# Side chains at the interface of a minibinder and a pRiA4b ORF-3-like protein

The target is a bacterial plasmid pRiA4b ORF-3-like protein: MKLKDESGVVMLKVALDGQRGIWRRIAVKRDQTLDDLARAINRAFDRNNDHLYAFYVGQKTGKPTRSQVVSASRRYPHPEATDPFLEREGIERNAANATLASLRLADNQVFYYLFDFGDEWWHIITVEQTKAEGEPEQQYPAVIARRGESPEQYPEYEEE

The starting design is a 64-residue minibinder: SDEEEERFLRELRRYVERLVYILIEFMYRSGISRRERRRFRRAMRYISRYIRGLIRENRRRNRR

Modelled complex:
Amino acid sequence: MKLKDESGVVMLKVALDGQRGIWRRIAVKRDQTLDDLARAINRAFDRNNDHLYAFYVGQKTGKPTRSQVVSASRRYPHPEATDPFLEREGIERNAANATLASLRLADNQVFYYLFDFGDEWWHIITVEQTKAEGEPEQQYPAVIARRGESPEQYPEYEEE
Amino acid sequence: SDEEEERFLRELRRYVERLVYILIEFMYRSGISRRERRRFRRAMRYISRYIRGLIRENRRRNRR
């Protein structure tokens, strides 16, 4: 099988949903997986990779809301959250088996990343370029630009 | 043993995380009200933080 469009990098703007002024621009190789991207997002926001996550990748056009994307999208959970039955039914796919190229993303497409199902760190991801030239010596995924301080993952509370 | 308790709590955390994931999907697909969604989210956050607290408590005891 020939894998079209596996070369190059995808340029993504990843912002905190609800605090869009806090964002990271991430370049990821087209042959890297959503699990690679999840780890990169967590590093870019100064988090431990200590919770399960899911991506929600839906319609290629328009500006869908989080609720629309989550309710209508194929989901790509963390390997430990993937249900083999739902994977066989095509409802979800293990994030470690889904390359960026396989998603067939479109420029300006919006999708979502949820980290930590309990605390619900939602991220809105905008595809800025579906295919760009990579740098031969660069390790990917790479943070190309950033704005805003990362929120503390586990703020200490001083309540009784 | 302390190692067995730690392993148990980590496994419990994972089971709870998987459950919360399923319930999030249900919440969005069921069309529950915004009010019910807020209440649901508060409950899930509480459970997740409670389990995190149990793990932290266990680690403090075992380091002494």

The binder's first helix runs from the target loop holding Asp50, His51 and Leu52, past target Phe117 and Arg75, to the target helix bearing Ser67, Val70 and Ser71. Its second helix faces the target's acidic Asp119 and Glu120, along with Tyr154.

All structures and effects here are a model's predictions, and none has been checked by experiment. Each mutant is made from the incumbent, the best design so far, and compared with it.

## The edges of the site

What happens with R29K, at the end of the first helix? The swap is predicted to be tolerated, with no real change, so the incumbent stays. Lysine still rests against target Ser71 and keeps a positive charge near target Arg75. It loses arginine's hydrogen bond to the Ser71 backbone, which apparently matters little.

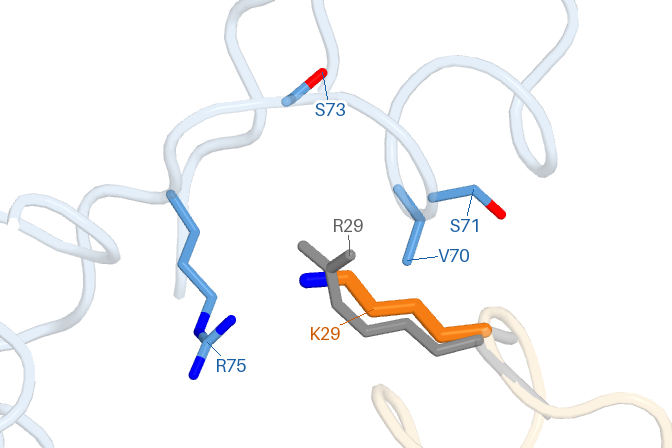
R29K near target Ser71 and Arg75, with the old side chain in gray, the new one in orange and target residues in blue. The close-ups each come from a single predicted structure, whose polar contacts are dashed; the description keeps to bonds found in a majority of the models.

How does R52F fare on the second helix? It is predicted to be damaging. Binder Arg52 lies against target Tyr154, whereas phenylalanine only grazes that residue and target Asp50. A rigid ring may be less able to settle there than a flexible chain.

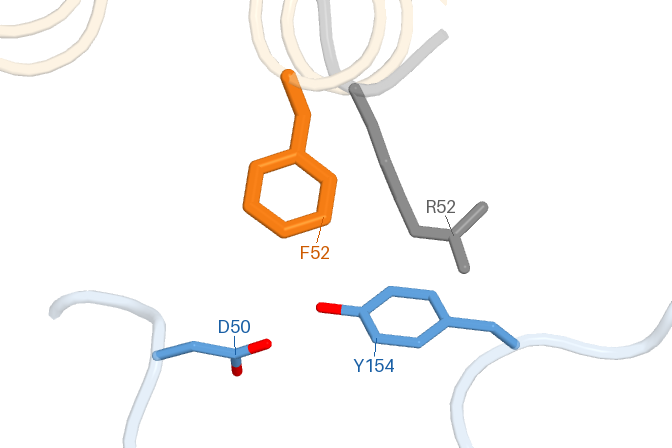
R52F with target Asp50 and Tyr154.

## Along the face of the first helix

What does E17H do? This swap is predicted to be severely damaging. Binder Glu17 hydrogen-bonds to target His51 and touches target Leu52, despite the nearby negative charge of target Asp116. The mutant cannot be placed reliably, so the value of those contacts is only an inference.

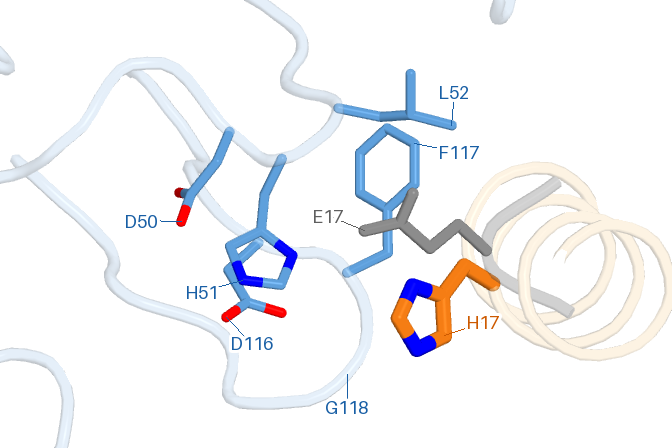
E17H with target His51, Leu52 and Asp116.

And I24T, two turns along? The smaller, more polar residue is predicted to be damaging. Isoleucine leans on target Phe117, while threonine finds no lasting partner. That aromatic surface probably favors a hydrophobic neighbor long enough to reach it.

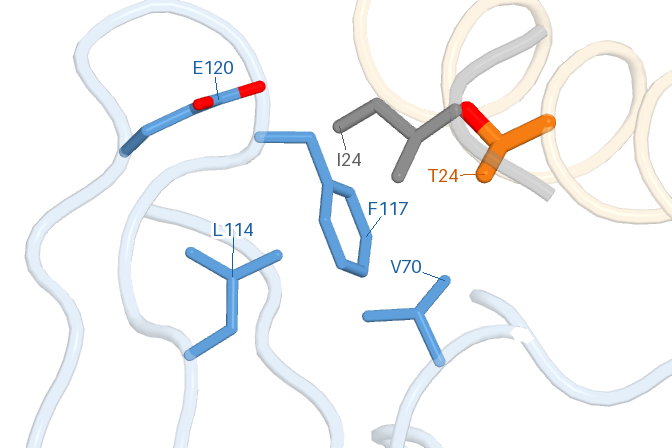
I24T with target Leu114, Phe117 and Glu120.

What follows when Y21L trades a ring for a branched chain? The result is predicted to be severely damaging. Binder Tyr21 nestles among target Ala54, Arg75, Pro77, Ala81 and Phe117, and hydrogen-bonds to target Arg75 and Glu92. Leucine keeps only Phe117, suggesting that hydrophobicity alone cannot satisfy this partly polar pocket.

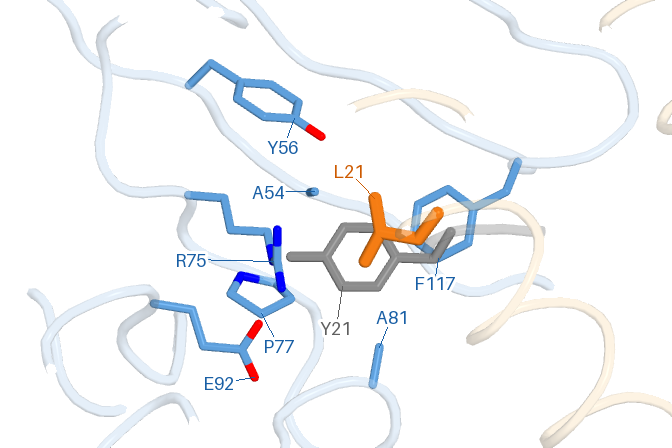
Y21L with target Arg75, Glu92 and Phe117.

How about Y28Q, further along the helix? It is predicted to be damaging. Tyrosine covers target Ser67 and Val70, but glutamine holds on to nothing steadily and the binder shifts. The broad ring may help seat this end of the helix.

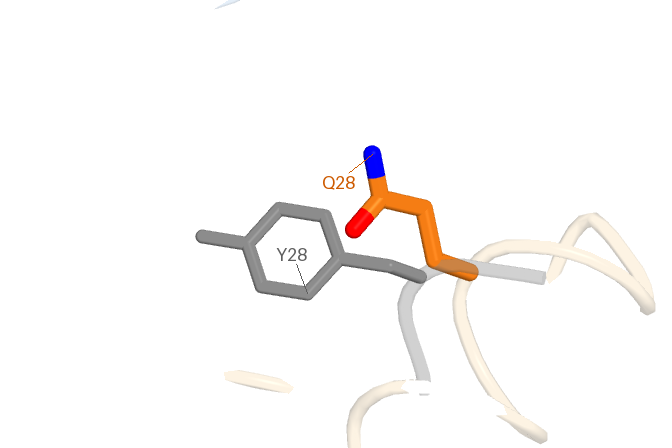
Y28Q, with the old binder laid onto the new pose.

## Around the target's acidic patches

What if R29Y, R49Y and R52K arrive together, spanning both helices? The trio is predicted to be severely damaging, and no trustworthy arrangement emerges. In the incumbent, these arginines touch target Ser71, Tyr157 and Tyr154 respectively, and binder Arg49 forms a salt bridge with target Asp119. Losing that bridge could matter, but no swap can be singled out.

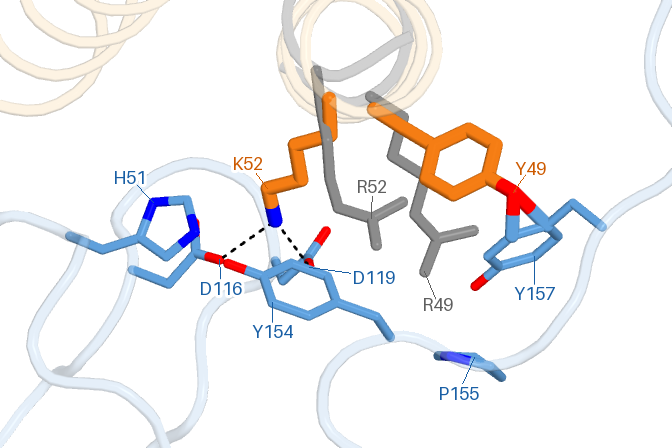
R52K and R49Y with target Asp119, Tyr154 and Tyr157.

What does R41T do to the second helix's fit? It is predicted to be tolerated, leaving the incumbent in place. Threonine stays against target Glu120 and replaces arginine's salt bridge with a hydrogen bond, which seems an adequate substitute.

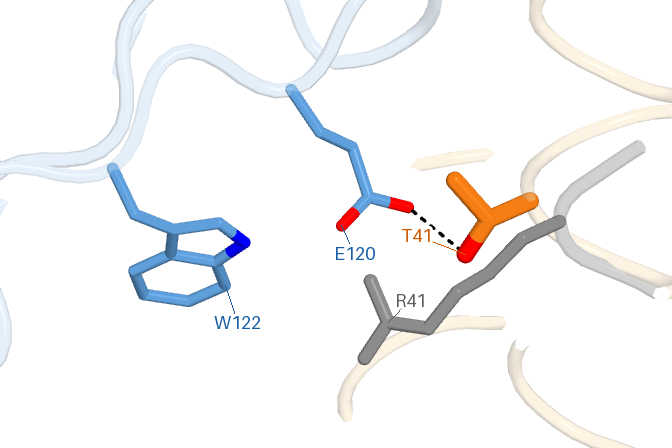
R41T with target Glu120 and Trp122.

How do R14Y and Y21A in the first helix combine with S48G in the second? They are predicted to be severely damaging, and the binder's position becomes uncertain. Binder Arg14 had paired with target Glu80, Tyr21 had filled its pocket, and Ser48 had only brushed target Gly118. Removing the Tyr21 ring is a plausible cause given Y21L, although the lost charge or a helix-loosening glycine could contribute.

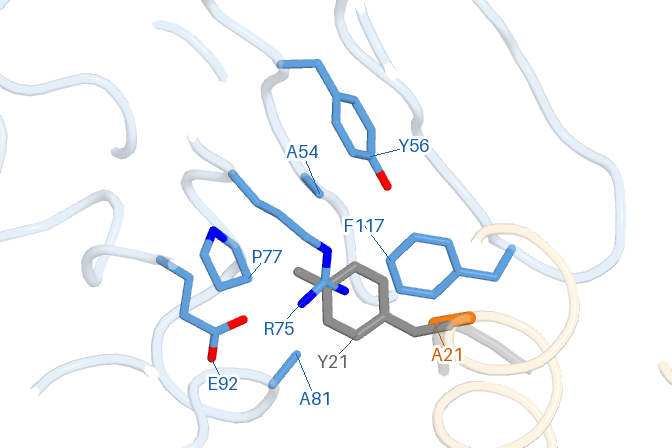
Y21A with target Arg75, Pro77 and Phe117.

What comes of R13L, early in the first helix? Leucine here is predicted to be damaging. Arginine forms a salt bridge with target Asp50 and hydrogen-bonds to its backbone and to target His51. Leucine's side chain can do none of this and makes no stable contact.

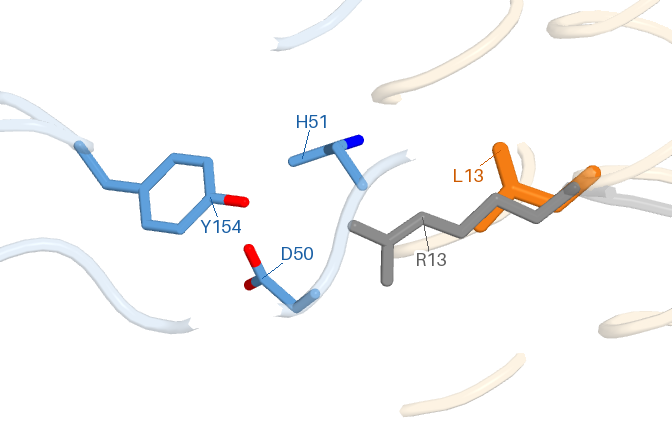
R13L with target Asp50 and His51.

And reversing the neighboring charge with R14E? That too is predicted to be damaging. Packing against target Leu52 disappears, and the salt bridge with target Glu80 gives way to two negative charges close together. Repulsion is a likely part of the cost.

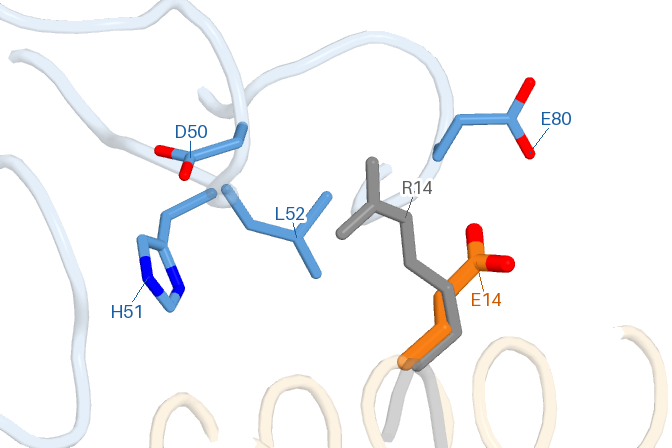
R14E with target Leu52 and Glu80.

## Around target Arg75 and beyond

What happens when Y21E accompanies R45D and R56Q on the second helix? The combination is predicted to be tolerated, though it does not displace the incumbent. The binder sits differently: Glu21 now touches target Leu52 and hydrogen-bonds to target His51, close to the like charge of target Asp116. Binder positions 45 and 56 go from glancing contacts to no steady ones. Since the arrangement has changed, this is no evidence that glutamate suits the tyrosine's pocket.

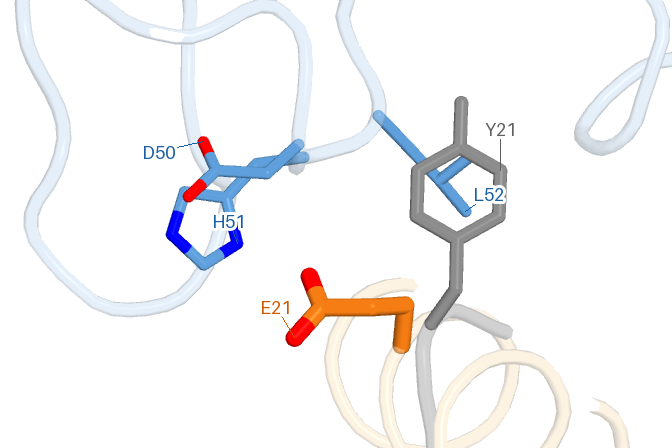
Y21E with target Asp50, His51 and Leu52, the old binder laid onto the new pose.

What does removing a first-helix charge with E25N do? It is predicted to be advantageous, and this mutant becomes the incumbent. Asparagine gives up the salt bridge with target Arg75 but still lies against it, and adds a hydrogen bond to target Tyr56. Binder Tyr21 also gains packing against target Glu92. A shorter, neutral side chain apparently fits well enough to outweigh the lost charge pair.

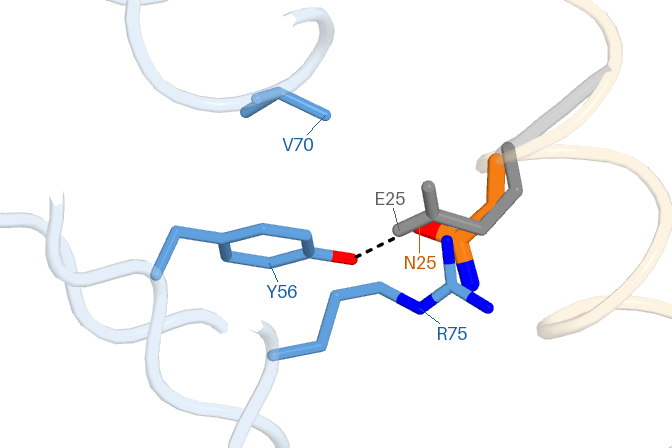
E25N with target Tyr56, Val70 and Arg75.

With Asn25 carried forward, how do E17I, R18K and Y28E fare on the same helix? This set is predicted to be severely damaging, with no dependable placement. It removes the glutamate that bonds to target His51 and the ring covering target Ser67 and Val70, while binder Arg18 had only faint contacts. Earlier single swaps make positions 17 and 28 the likelier causes, without proving it.

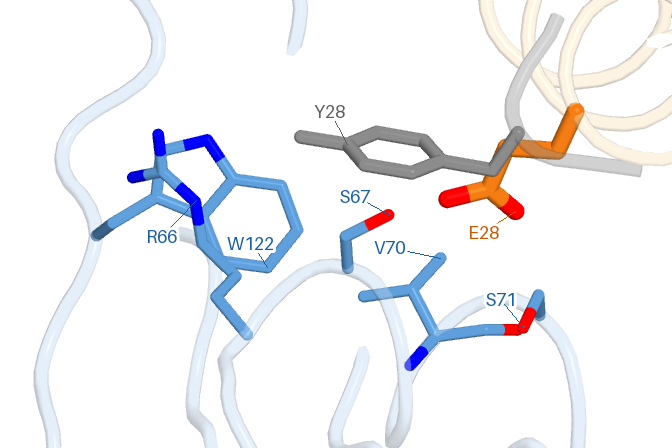
Y28E with target Arg66, Ser67 and Val70, the mutant laid onto the earlier design's pose.

What about the charge reversal R29E? It is predicted to be tolerated, with no clear gain, and is not kept. Glutamate turns a like-charge encounter with target Arg75 into a salt bridge, but leaves target Ser71. The effects may cancel, or this edge position may simply contribute little, as R29K also suggests.

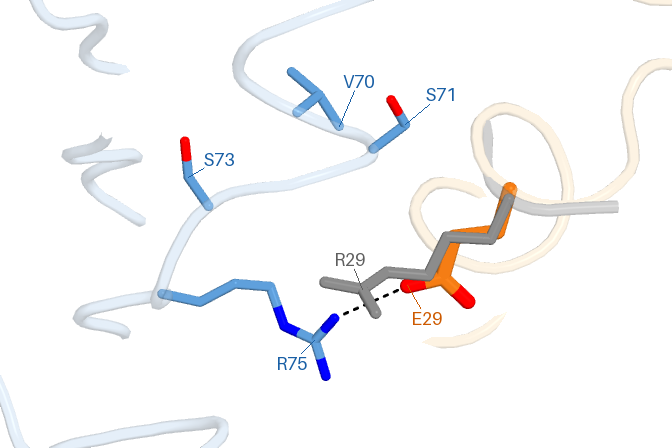
R29E with target Ser71 and Arg75.

How does Y21R do alongside R45G and R52N? Together they are predicted to be severely damaging. The incumbent uses these positions to fill the pocket by target Arg75, to touch target Gly118 and Asp119, and to meet target Tyr154. Without a reliable structure for the mutant, contacts cannot apportion the blame.

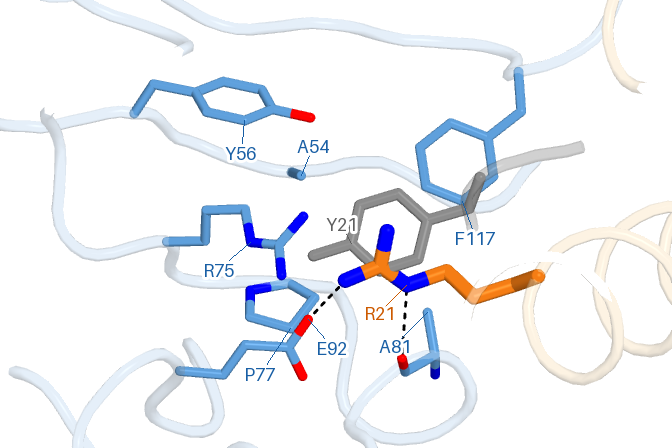
Y21R with target Arg75, Glu92 and Phe117.

## From target Phe117 to Glu80

What does the extra bulk of V20F do in the first helix? The swap is predicted to be advantageous and joins E25N in the incumbent. Valine touches only target Phe117, while phenylalanine also reaches target Gly118, where the lack of a side chain probably leaves room for a ring. Binder Ile24 now meets target Leu114, and binder Ser48 replaces Arg45 against Gly118.

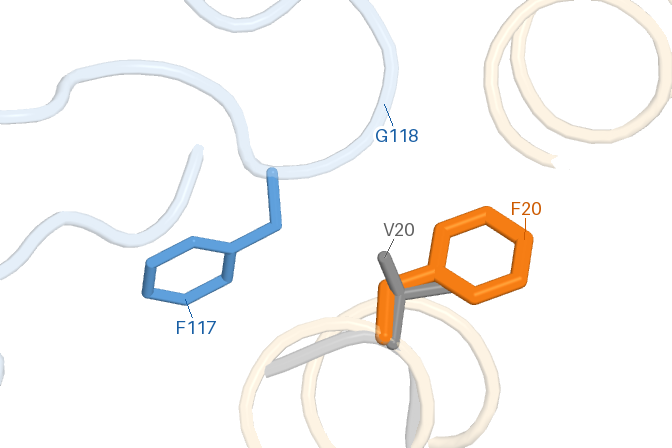
V20F with target Phe117 and Gly118.

What of R14Q and R52Q on the two helices, with I32V in the loop between? This mutant is predicted to be advantageous, and all three swaps are kept. Binder Gln14 retains target Leu52 and trades the salt bridge with target Glu80 for packing and a hydrogen bond. Binder Gln52 still touches target Tyr154, and position 32 has no steady contact before or after. Binder Glu17 gains hydrogen bonds to the backbones of target Leu52 and Phe117. Closer seating may explain the gain, but no single swap can take the credit.

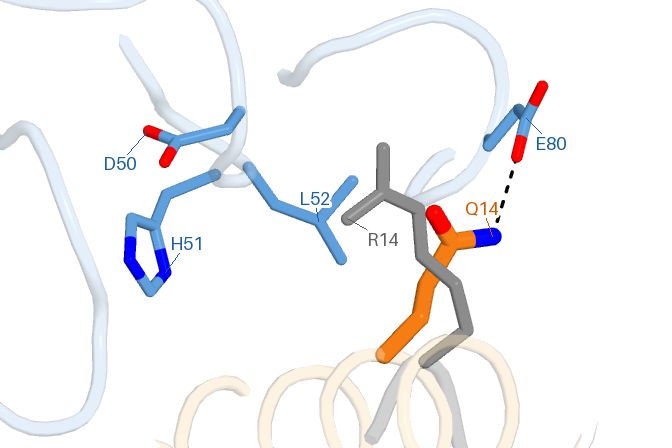
R14Q with target Leu52 and Glu80.

What does Y21R do on its own in this incumbent? It is predicted to be severely damaging. Arginine forms a salt bridge with target Glu92, hydrogen-bonds to the backbone of target Ala81 and keeps target Phe117. However, it loses most of tyrosine's packing and brings positive charge close to target Arg75, while binder Ile24 loses its packing too. The new polar contacts seem unable to repay those costs.

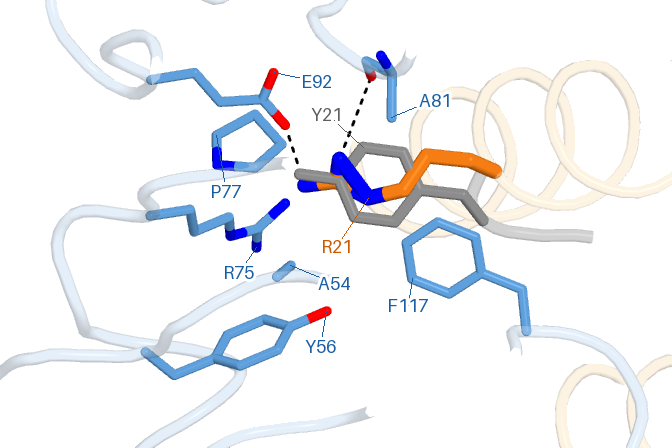
Y21R with target Arg75, Ala81, Glu92 and Phe117.

## The interface as a whole

The best design carries R14Q, V20F, E25N, I32V and R52Q. It is predicted to be far better than the start, with a confidently modelled interface.

Its sequence is: SDEEEERFLRELRQYVERLFYILINFMYRSGVSRRERRRFRRAMRYISRYIQGLIRENRRRNRR

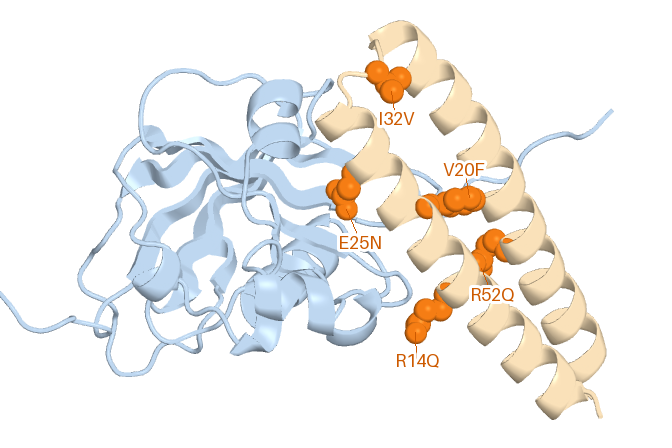
The final complex, with the target in pale blue, the binder in pale orange and side chains that differ from the start as orange spheres.

So what does this target want? The predictions favor a first helix with an aromatic, hydrophobic center: Tyr21 in the pocket by target Arg75 and Glu92, Phe20 and Ile24 around target Phe117, and Tyr28 over target Ser67 and Val70. They favor polar partners around that center, with Arg13 at target Asp50, Glu17 at target His51 and Asn25 at target Tyr56. Glutamine appears to suit binder positions 14 and 52, though it is seen only in combination. Binder Arg45 and Arg49 pair with target Asp119, but their individual worth is unresolved, while binder positions 29 and 41 accept the polar alternatives tried singly.

The predictions argue against leucine or arginine at binder position 21, leucine at 13, a negative charge at 14, histidine at 17, smaller polar residues at 24 and 28, and phenylalanine at 52. They also caution against giving up close packing for the sake of a new salt bridge.